Student: Which surface of the target, an archaeal ribosomal-protein-alanine N-acetyltransferase, does this nanobody cover?

Target sequence: MHINRVCLPENYTDYFFVDLHRRFPETFIVAEEDGQVVGYIMCRIELGFSNFGFSGLTKKGHIVSIAVLPEHQRKGIGHALITKAMEGMKLYKAKQCFLEVRVTNMQAINLYKKLGFQVTKTIRNYYADGEDAYVMSVKL

Starting nanobody: QVQLVESGGGLVQAGGSLRLSCAASGFTLPIRFAAWYRQAPGKEREWVAAISLVTGEIKYADSVKGRFTISRDNAKNTVYLQMNSLKPEDTAVYYCYVDDFWEYWGQGTQVTVSA

A model of the two together, with the target as the first chain:
Amino acid sequence: MHINRVCLPENYTDYFFVDLHRRFPETFIVAEEDGQVVGYIMCRIELGFSNFGFSGLTKKGHIVSIAVLPEHQRKGIGHALITKAMEGMKLYKAKQCFLEVRVTNMQAINLYKKLGFQVTKTIRNYYADGEDAYVMSVKL
Amino acid sequence: QVQLVESGGGLVQAGGSLRLSCAASGFTLPIRFAAWYRQAPGKEREWVAAISLVTGEIKYADSVKGRFTISRDNAKNTVYLQMNSLKPEDTAVYYCYVDDFWEYWGQGTQVTVSA
């Protein structure tokens, strides 16, 4: 399995992803198996409020999207993608990493807890179907 | 092309009020976070007030708490800073900052508070 930064082709559907990759390439990682992409993580660096209750603004890594193909799950690919992306966030001097996750997605929540993330906030009705999100965060 | 246009600056006597506006245009993604910064002559740019448009959370720098209020009009893509009880030390160029997954800065508007 190879975990690499990726150079994305430009097209309309991928415009947002290409811009994120251009800005923060070290935090945009793909996992490959037998020459095929089996998972990815897409991140950015943003300024915002600390998720750990401190005043002022801090630099944060935001996991915008992560996916692993169902048949490749349970192989540690998600763990590796997040670990590699967080290494990249440190290059941009991010002090913490965060993401949003459905409160019912126990598989993803358990993975993030194993990586040291904790629930730091709940956003009511975050998803289009009305489901709440946890904001899960870890210090970098 | 994304543009941020600040307005509402000017000269005011101490104790007076001003309302700054930051009109945002050209965004293809929803604005997620907005802030006002300021830079006094010879000093570094510092944040003043911020609002998360994802959570609704608002925070202020200690030096302006109780005097300044940040607000938004999502239909107009405009962020406001109501500045009351202005002091000479509030004199600065005020910059709008907006985040829609990309960082954008306005050109700045001068606020001058005379004693």

Tutor: It covers the target's helical residues Phe16, Asp19, Leu20 and Arg23, strands bearing Arg44, Glu46 and Glu100, and a greasy loop with Phe49 and Leu57. Numbering runs sequentially along each chain, without an antibody scheme. All structures and changes in binding here are predictions, not measurements.

Student: The first trial is Arg32Phe + Tyr97His. The binder's Arg32, in CDR1, forms a salt bridge with target Glu100 near target Arg44, while Tyr97, in CDR3, grazes target Leu47. What happens to affinity?

Tutor: Predicted affinity falls. The variant has no reliable placement, so its contacts are unknown. Losing the salt bridge may matter, but either mutation could be responsible.

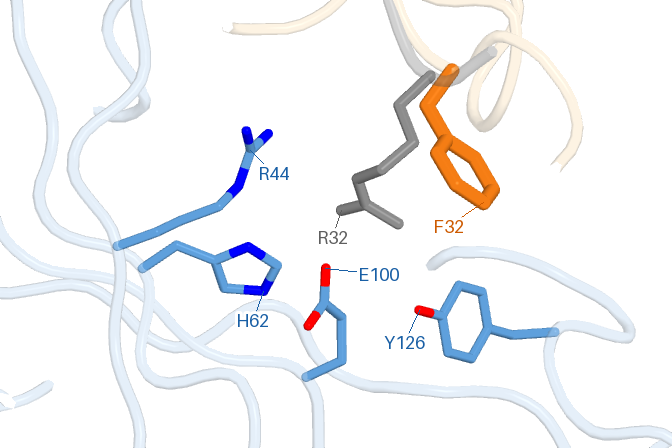
Arg32Phe overlaid on the earlier pose, with the old side chain gray, the new one orange, and target Arg44, His62, Glu100 and Tyr126 blue. Here and below, any dashes link polar atoms that lie close in one sampled model; the description keeps to bonds found in a majority of the models.

Student: Does Ile58Leu + Phe101Glu help or harm? The binder's Ile58, in CDR2, brushes target Phe49. Its Phe101, in CDR3, rests against target Phe16, Arg44 and Val64, with a backbone hydrogen bond to that arginine.

Tutor: It harms predicted binding, and no dependable pose emerges. Putting a charge into a partly hydrophobic site is plausibly costly.

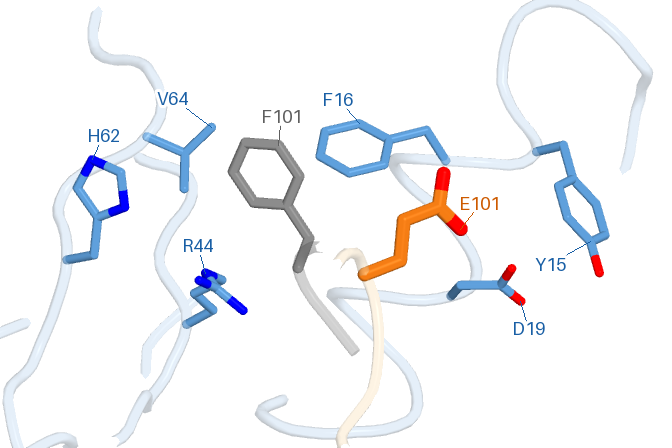
Phe101Glu overlaid on the earlier pose, near target Phe16, Arg44 and Val64.

Student: How does Phe33Leu + Glu103Arg rank? The binder's Phe33, in CDR1, lies against target Gly48, Phe49 and Leu57, and its Glu103, in CDR3, skims target Arg23 and Ile45.

Tutor: Below the starting design in predicted binding, with an uncertain pose. Leucine may fit that patch less well than a flat ring, though the charge reversal could also contribute.

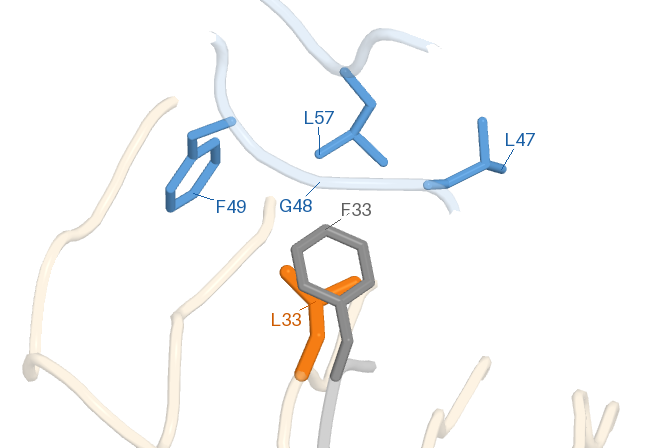
Phe33Leu beside target Gly48, Phe49 and Leu57.

Student: Does Phe33Trp + Glu57Asp give better affinity? It enlarges that same ring and shortens a CDR2 side chain, both touching target Phe49.

Tutor: No, poorer predicted affinity, and the new contacts are unclear. With smaller and larger replacements both losing, the patch may suit phenylalanine's size, although neither is tested alone.

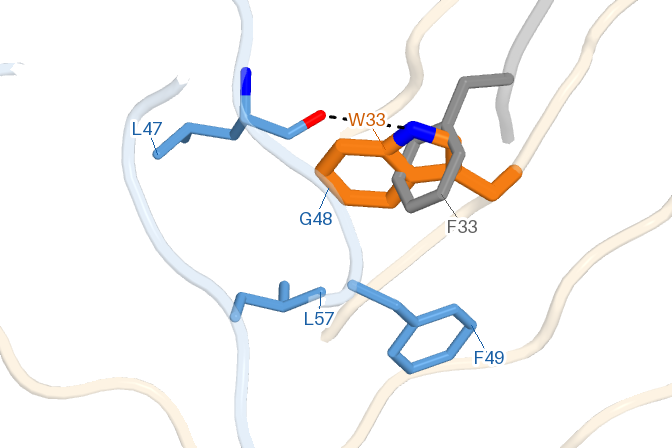
Phe33Trp beside target Gly48, Phe49 and Leu57.

Student: Arg32Ser + Glu57Trp replaces the binder's partner for target Glu100 and one of its contacts with target Phe49. Better binder, worse or equivalent?

Tutor: A worse binder, by prediction, with no trustworthy pose. Serine cannot supply the salt bridge, and tryptophan might crowd the target's loop.

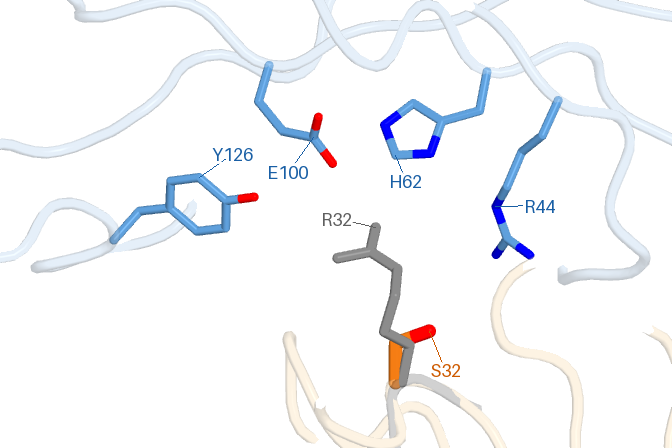
Arg32Ser overlaid on the earlier pose, near target Arg44, His62 and Glu100.

Student: What's the likely effect of Arg32Lys + Asp99Glu? The binder's Arg32 pairs with target Glu100, and its Asp99, in CDR3, pairs with target Arg44 close to target Glu46.

Tutor: Likely a loss in binding. The geometry is unresolved, but both charges are preserved, which suggests that reach or shape matters at one or both positions.

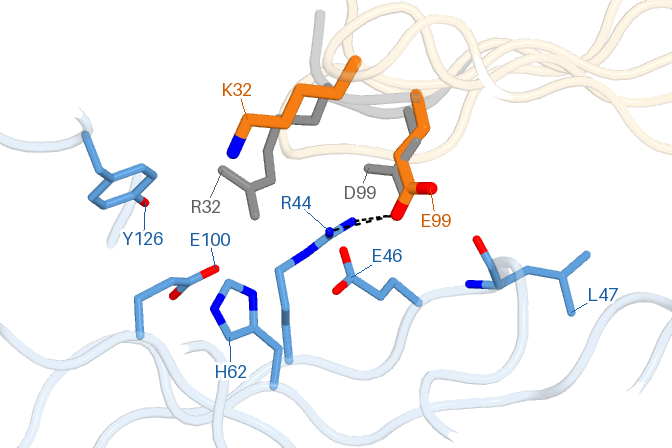
Arg32Lys + Asp99Glu with target Arg44, Glu46 and Glu100.

Student: What happens to affinity with Thr55Ile + Glu57Leu? The original CDR2 residues touch target Lys121 and Phe49, respectively.

Tutor: Computed affinity falls, without a pose firm enough to explain why. Perhaps these sites are exposed enough to prefer polar side chains.

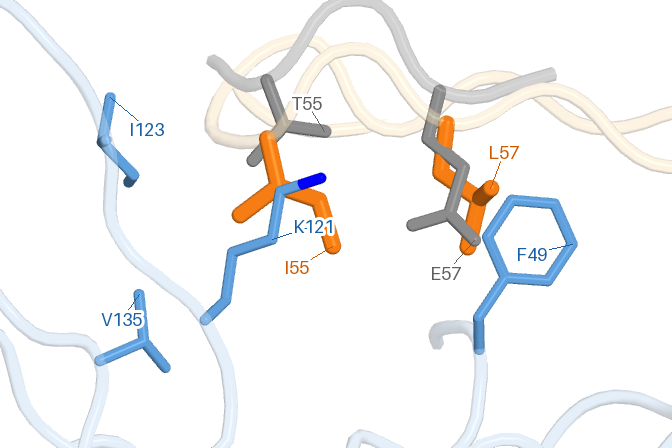
Thr55Ile + Glu57Leu with target Phe49, Lys121 and Ile123.

Student: Does Val54Arg + Phe101Leu help or harm? The binder's Val54, in CDR2, just reaches target Ile123 and Tyr126, while its Phe101 meets target Phe16, Arg44 and Val64.

Tutor: It harms modelled binding and leaves the placement uncertain. Leucine may lose useful aromatic packing, or the new arginine may fit poorly beside hydrophobic neighbors.

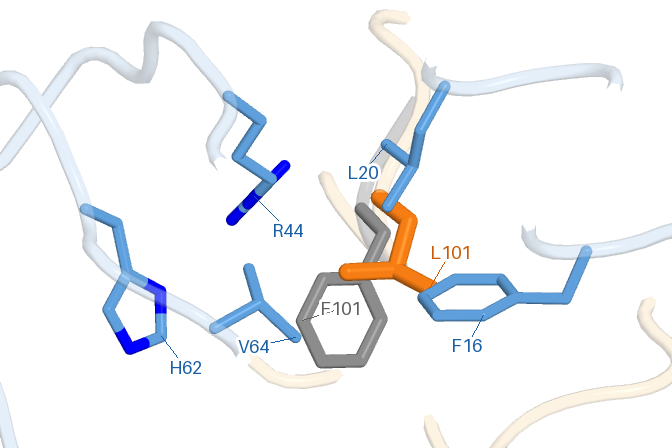
Phe101Leu overlaid on the earlier pose, near target Phe16, Arg44 and Val64.

Student: Where does Phe101Leu + Glu103Gly rank? It removes the same ring, along with the glutamate lightly touching target Arg23 and Ile45.

Tutor: Its predicted binding is below that of the start, still the best design so far. No convincing pose appears. Every pair removing the ring loses, which suggests an aromatic preference without isolating it.

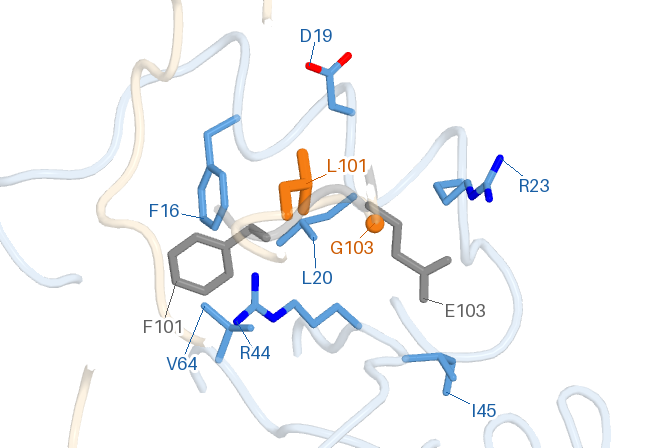
Phe101Leu + Glu103Gly with target Phe16, Arg23, Arg44 and Ile45.

Student: Does Ser52Asp + Phe101Tyr give better affinity? The binder's Ser52, in CDR2, sits against target Phe49, and its Phe101 against target Phe16, Arg44 and Val64.

Tutor: Yes, better predicted affinity, and both mutations carry forward. The new residues keep those contacts and the backbone hydrogen bond to target Arg44. Elsewhere, binder Leu29 leaves target Phe16, and binder Lys59 loses its hydrogen bond to the backbone of target Phe54. Tyrosine preserves the ring, but the contacts don't explain the gain.

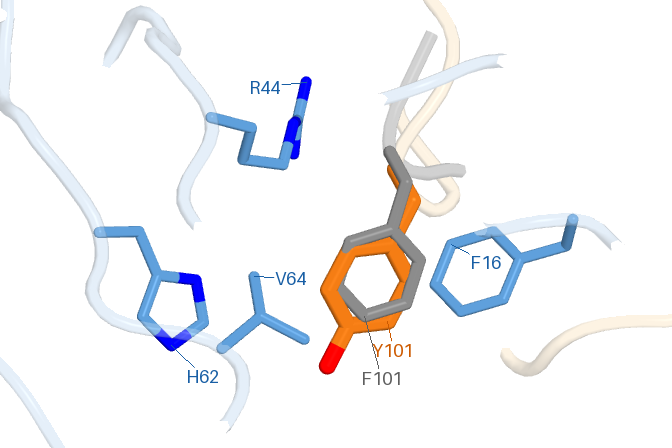
Phe101Tyr among target Phe16, Arg44, His62 and Val64.

Student: How do you rate Arg32Lys + Tyr101Phe on that design? The binder's Arg32 lies near the like charge of target Arg44, and its Tyr101 holds the contacts just described.

Tutor: A worse binder, as modelled. Lys32 only grazes target His62, while Phe101 keeps target Phe16 and Arg44 but loses Val64. Either arginine's longer reach or tyrosine's fit could account for the difference.

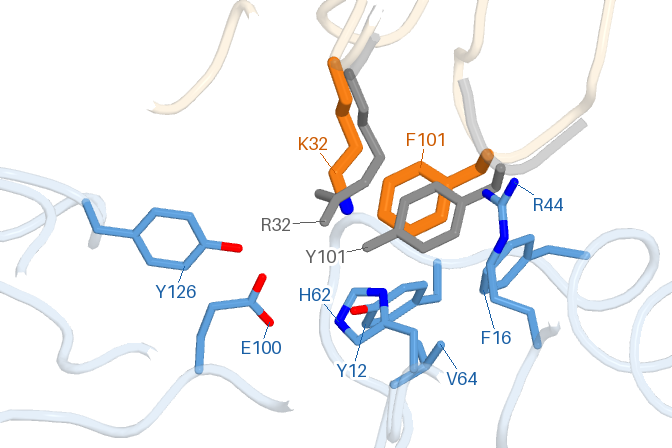
Arg32Lys + Tyr101Phe with target Phe16, Arg44, His62 and Val64.

Student: What's the likely effect of Tyr97Pro + Asp100Ala? In the binder's CDR3, Tyr97 brushes target Leu47, and Asp100 has no consistent contact.

Tutor: Likely a gain in binding, making this the best design so far. The pose shifts. Pro97 has no steady partner, but Ala100 nestles against target Phe24 and Glu46 and makes a backbone hydrogen bond to target Arg23. Binder Arg32 gains a salt bridge with target Glu46 and contact with target His62. Binder Leu29 regains target Phe16 as Tyr101 leaves it, and binder Thr55 leaves target Lys121.

Removing an acid may ease the approach to target Glu46, which also no longer lies close to binder Asp99. Proline could equally be reshaping the loop.

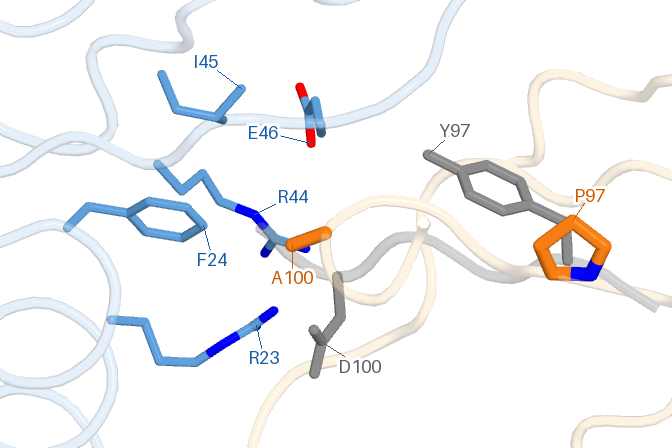
Tyr97Pro + Asp100Ala, with the old binder overlaid on the new pose, near target Arg23, Phe24 and Glu46.

Student: What happens to affinity with Ala35Lys + Trp102Glu? The binder's Ala35, in CDR1, skims target Leu57. Its Trp102, in CDR3, now lies against the target's Glu46, Leu47 and Lys59 and hydrogen-bonds to the backbone of target Ile45.

Tutor: Predicted affinity falls sharply, and no credible pose remains. Glutamate replaces a broad ring with a charge that target Glu46 may repel, while lysine may be too long and polar beside target Leu57.

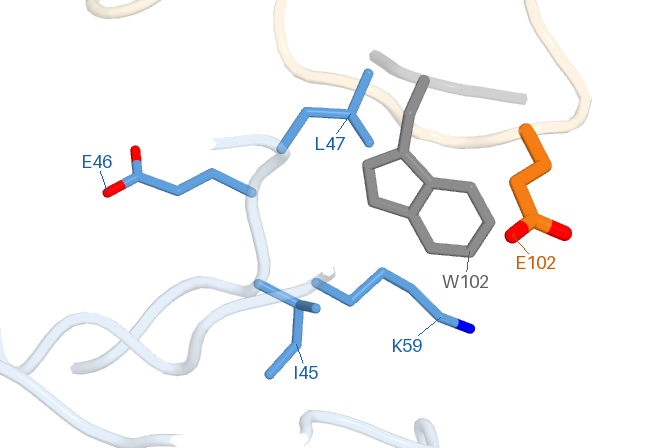
Trp102Glu overlaid on the earlier pose, near target Ile45, Glu46, Leu47 and Lys59.

Student: Does Thr28Glu + Asp99Glu help or harm? The binder's Thr28, in CDR1, lightly touches target Tyr15 and Asp19. Its Asp99 pairs with target Arg44 and shares a backbone-to-backbone hydrogen bond with target Leu47.

Tutor: It greatly harms predicted binding. Glu28 rests on target Tyr15, and Glu99 keeps the salt bridge but loses the backbone bond. Binder Arg32 also loses target His62, and binder Trp102 loses target Glu46. The longer acid at 99 may displace the loop, consistent with its earlier loss, though Glu28 might also be repelled by target Asp19.

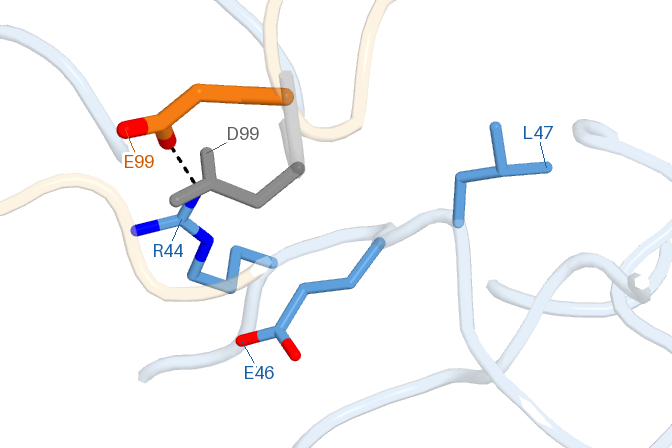
Asp99Glu beside target Arg44, Glu46 and Leu47.

Student: How does Pro97Tyr + Trp102Arg rank? The binder's Pro97 has no steady contact, and its Trp102 still engages target Ile45, Glu46, Leu47 and Lys59.

Tutor: Far above the best design so far in predicted binding, so both mutations stay. The restored Tyr97 grazes target Leu47. Arg102 lies against target Asp19 and Arg23, forming a salt bridge with the former despite the latter's like charge. Binder Thr55 and Tyr101 regain target Lys121 and Phe16, respectively, and binder Asp99 is again near target Glu46. Binder Arg32 gives up target Glu46 and His62, and binder Phe33 loses target Leu47.

The new salt bridge plausibly contributes, fitting the loss with glutamate at 102, but the tyrosine's return may matter too.

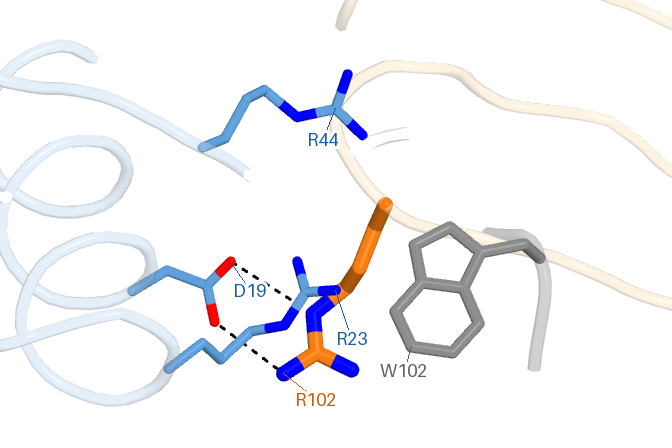
Trp102Arg, with the old binder overlaid on the new pose, near target Asp19, Arg23 and Arg44.

Student: Which design is best overall?

Tutor: That one, which differs from the start by Ser52Asp + Asp100Ala + Phe101Tyr + Trp102Arg. It is predicted to bind far better than the start, with a confidently modelled interface.

Final sequence: QVQLVESGGGLVQAGGSLRLSCAASGFTLPIRFAAWYRQAPGKEREWVAAIDLVTGEIKYADSVKGRFTISRDNAKNTVYLQMNSLKPEDTAVYYCYVDAYREYWGQGTQVTVSA

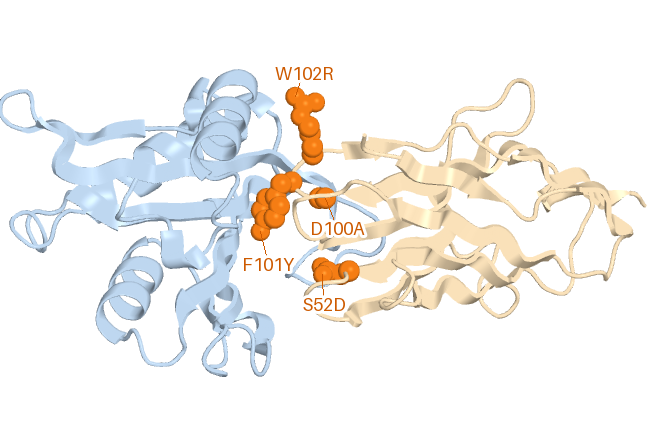
The final complex, with the target pale blue, the binder pale orange and the side chains that differ from the start as orange spheres.

Student: What does this target want from a binder?

Tutor: Since the mutations come in pairs, single-position preferences are inferences. The predictions favor two aromatic anchors on the binder: Phe33 against target Gly48, Phe49 and Leu57, and Tyr101 against target Phe16 and Arg44. The binder's framework Trp47 and its CDR2 help cover the greasy loop.

Around these, they favor well-placed binder charges: Arg32 for target Glu100, the short Asp99 for target Arg44, and Arg102 for target Asp19. Aspartate at binder position 52 and a small neutral residue at 100 accompany gains.

They disfavor binder variants that put acids at 101 or 102, resize Phe33, lengthen Asp99, or replace Arg32 or Glu57. Even swaps that preserve charge can lower predicted binding, so side-chain length and shape appear to matter as well.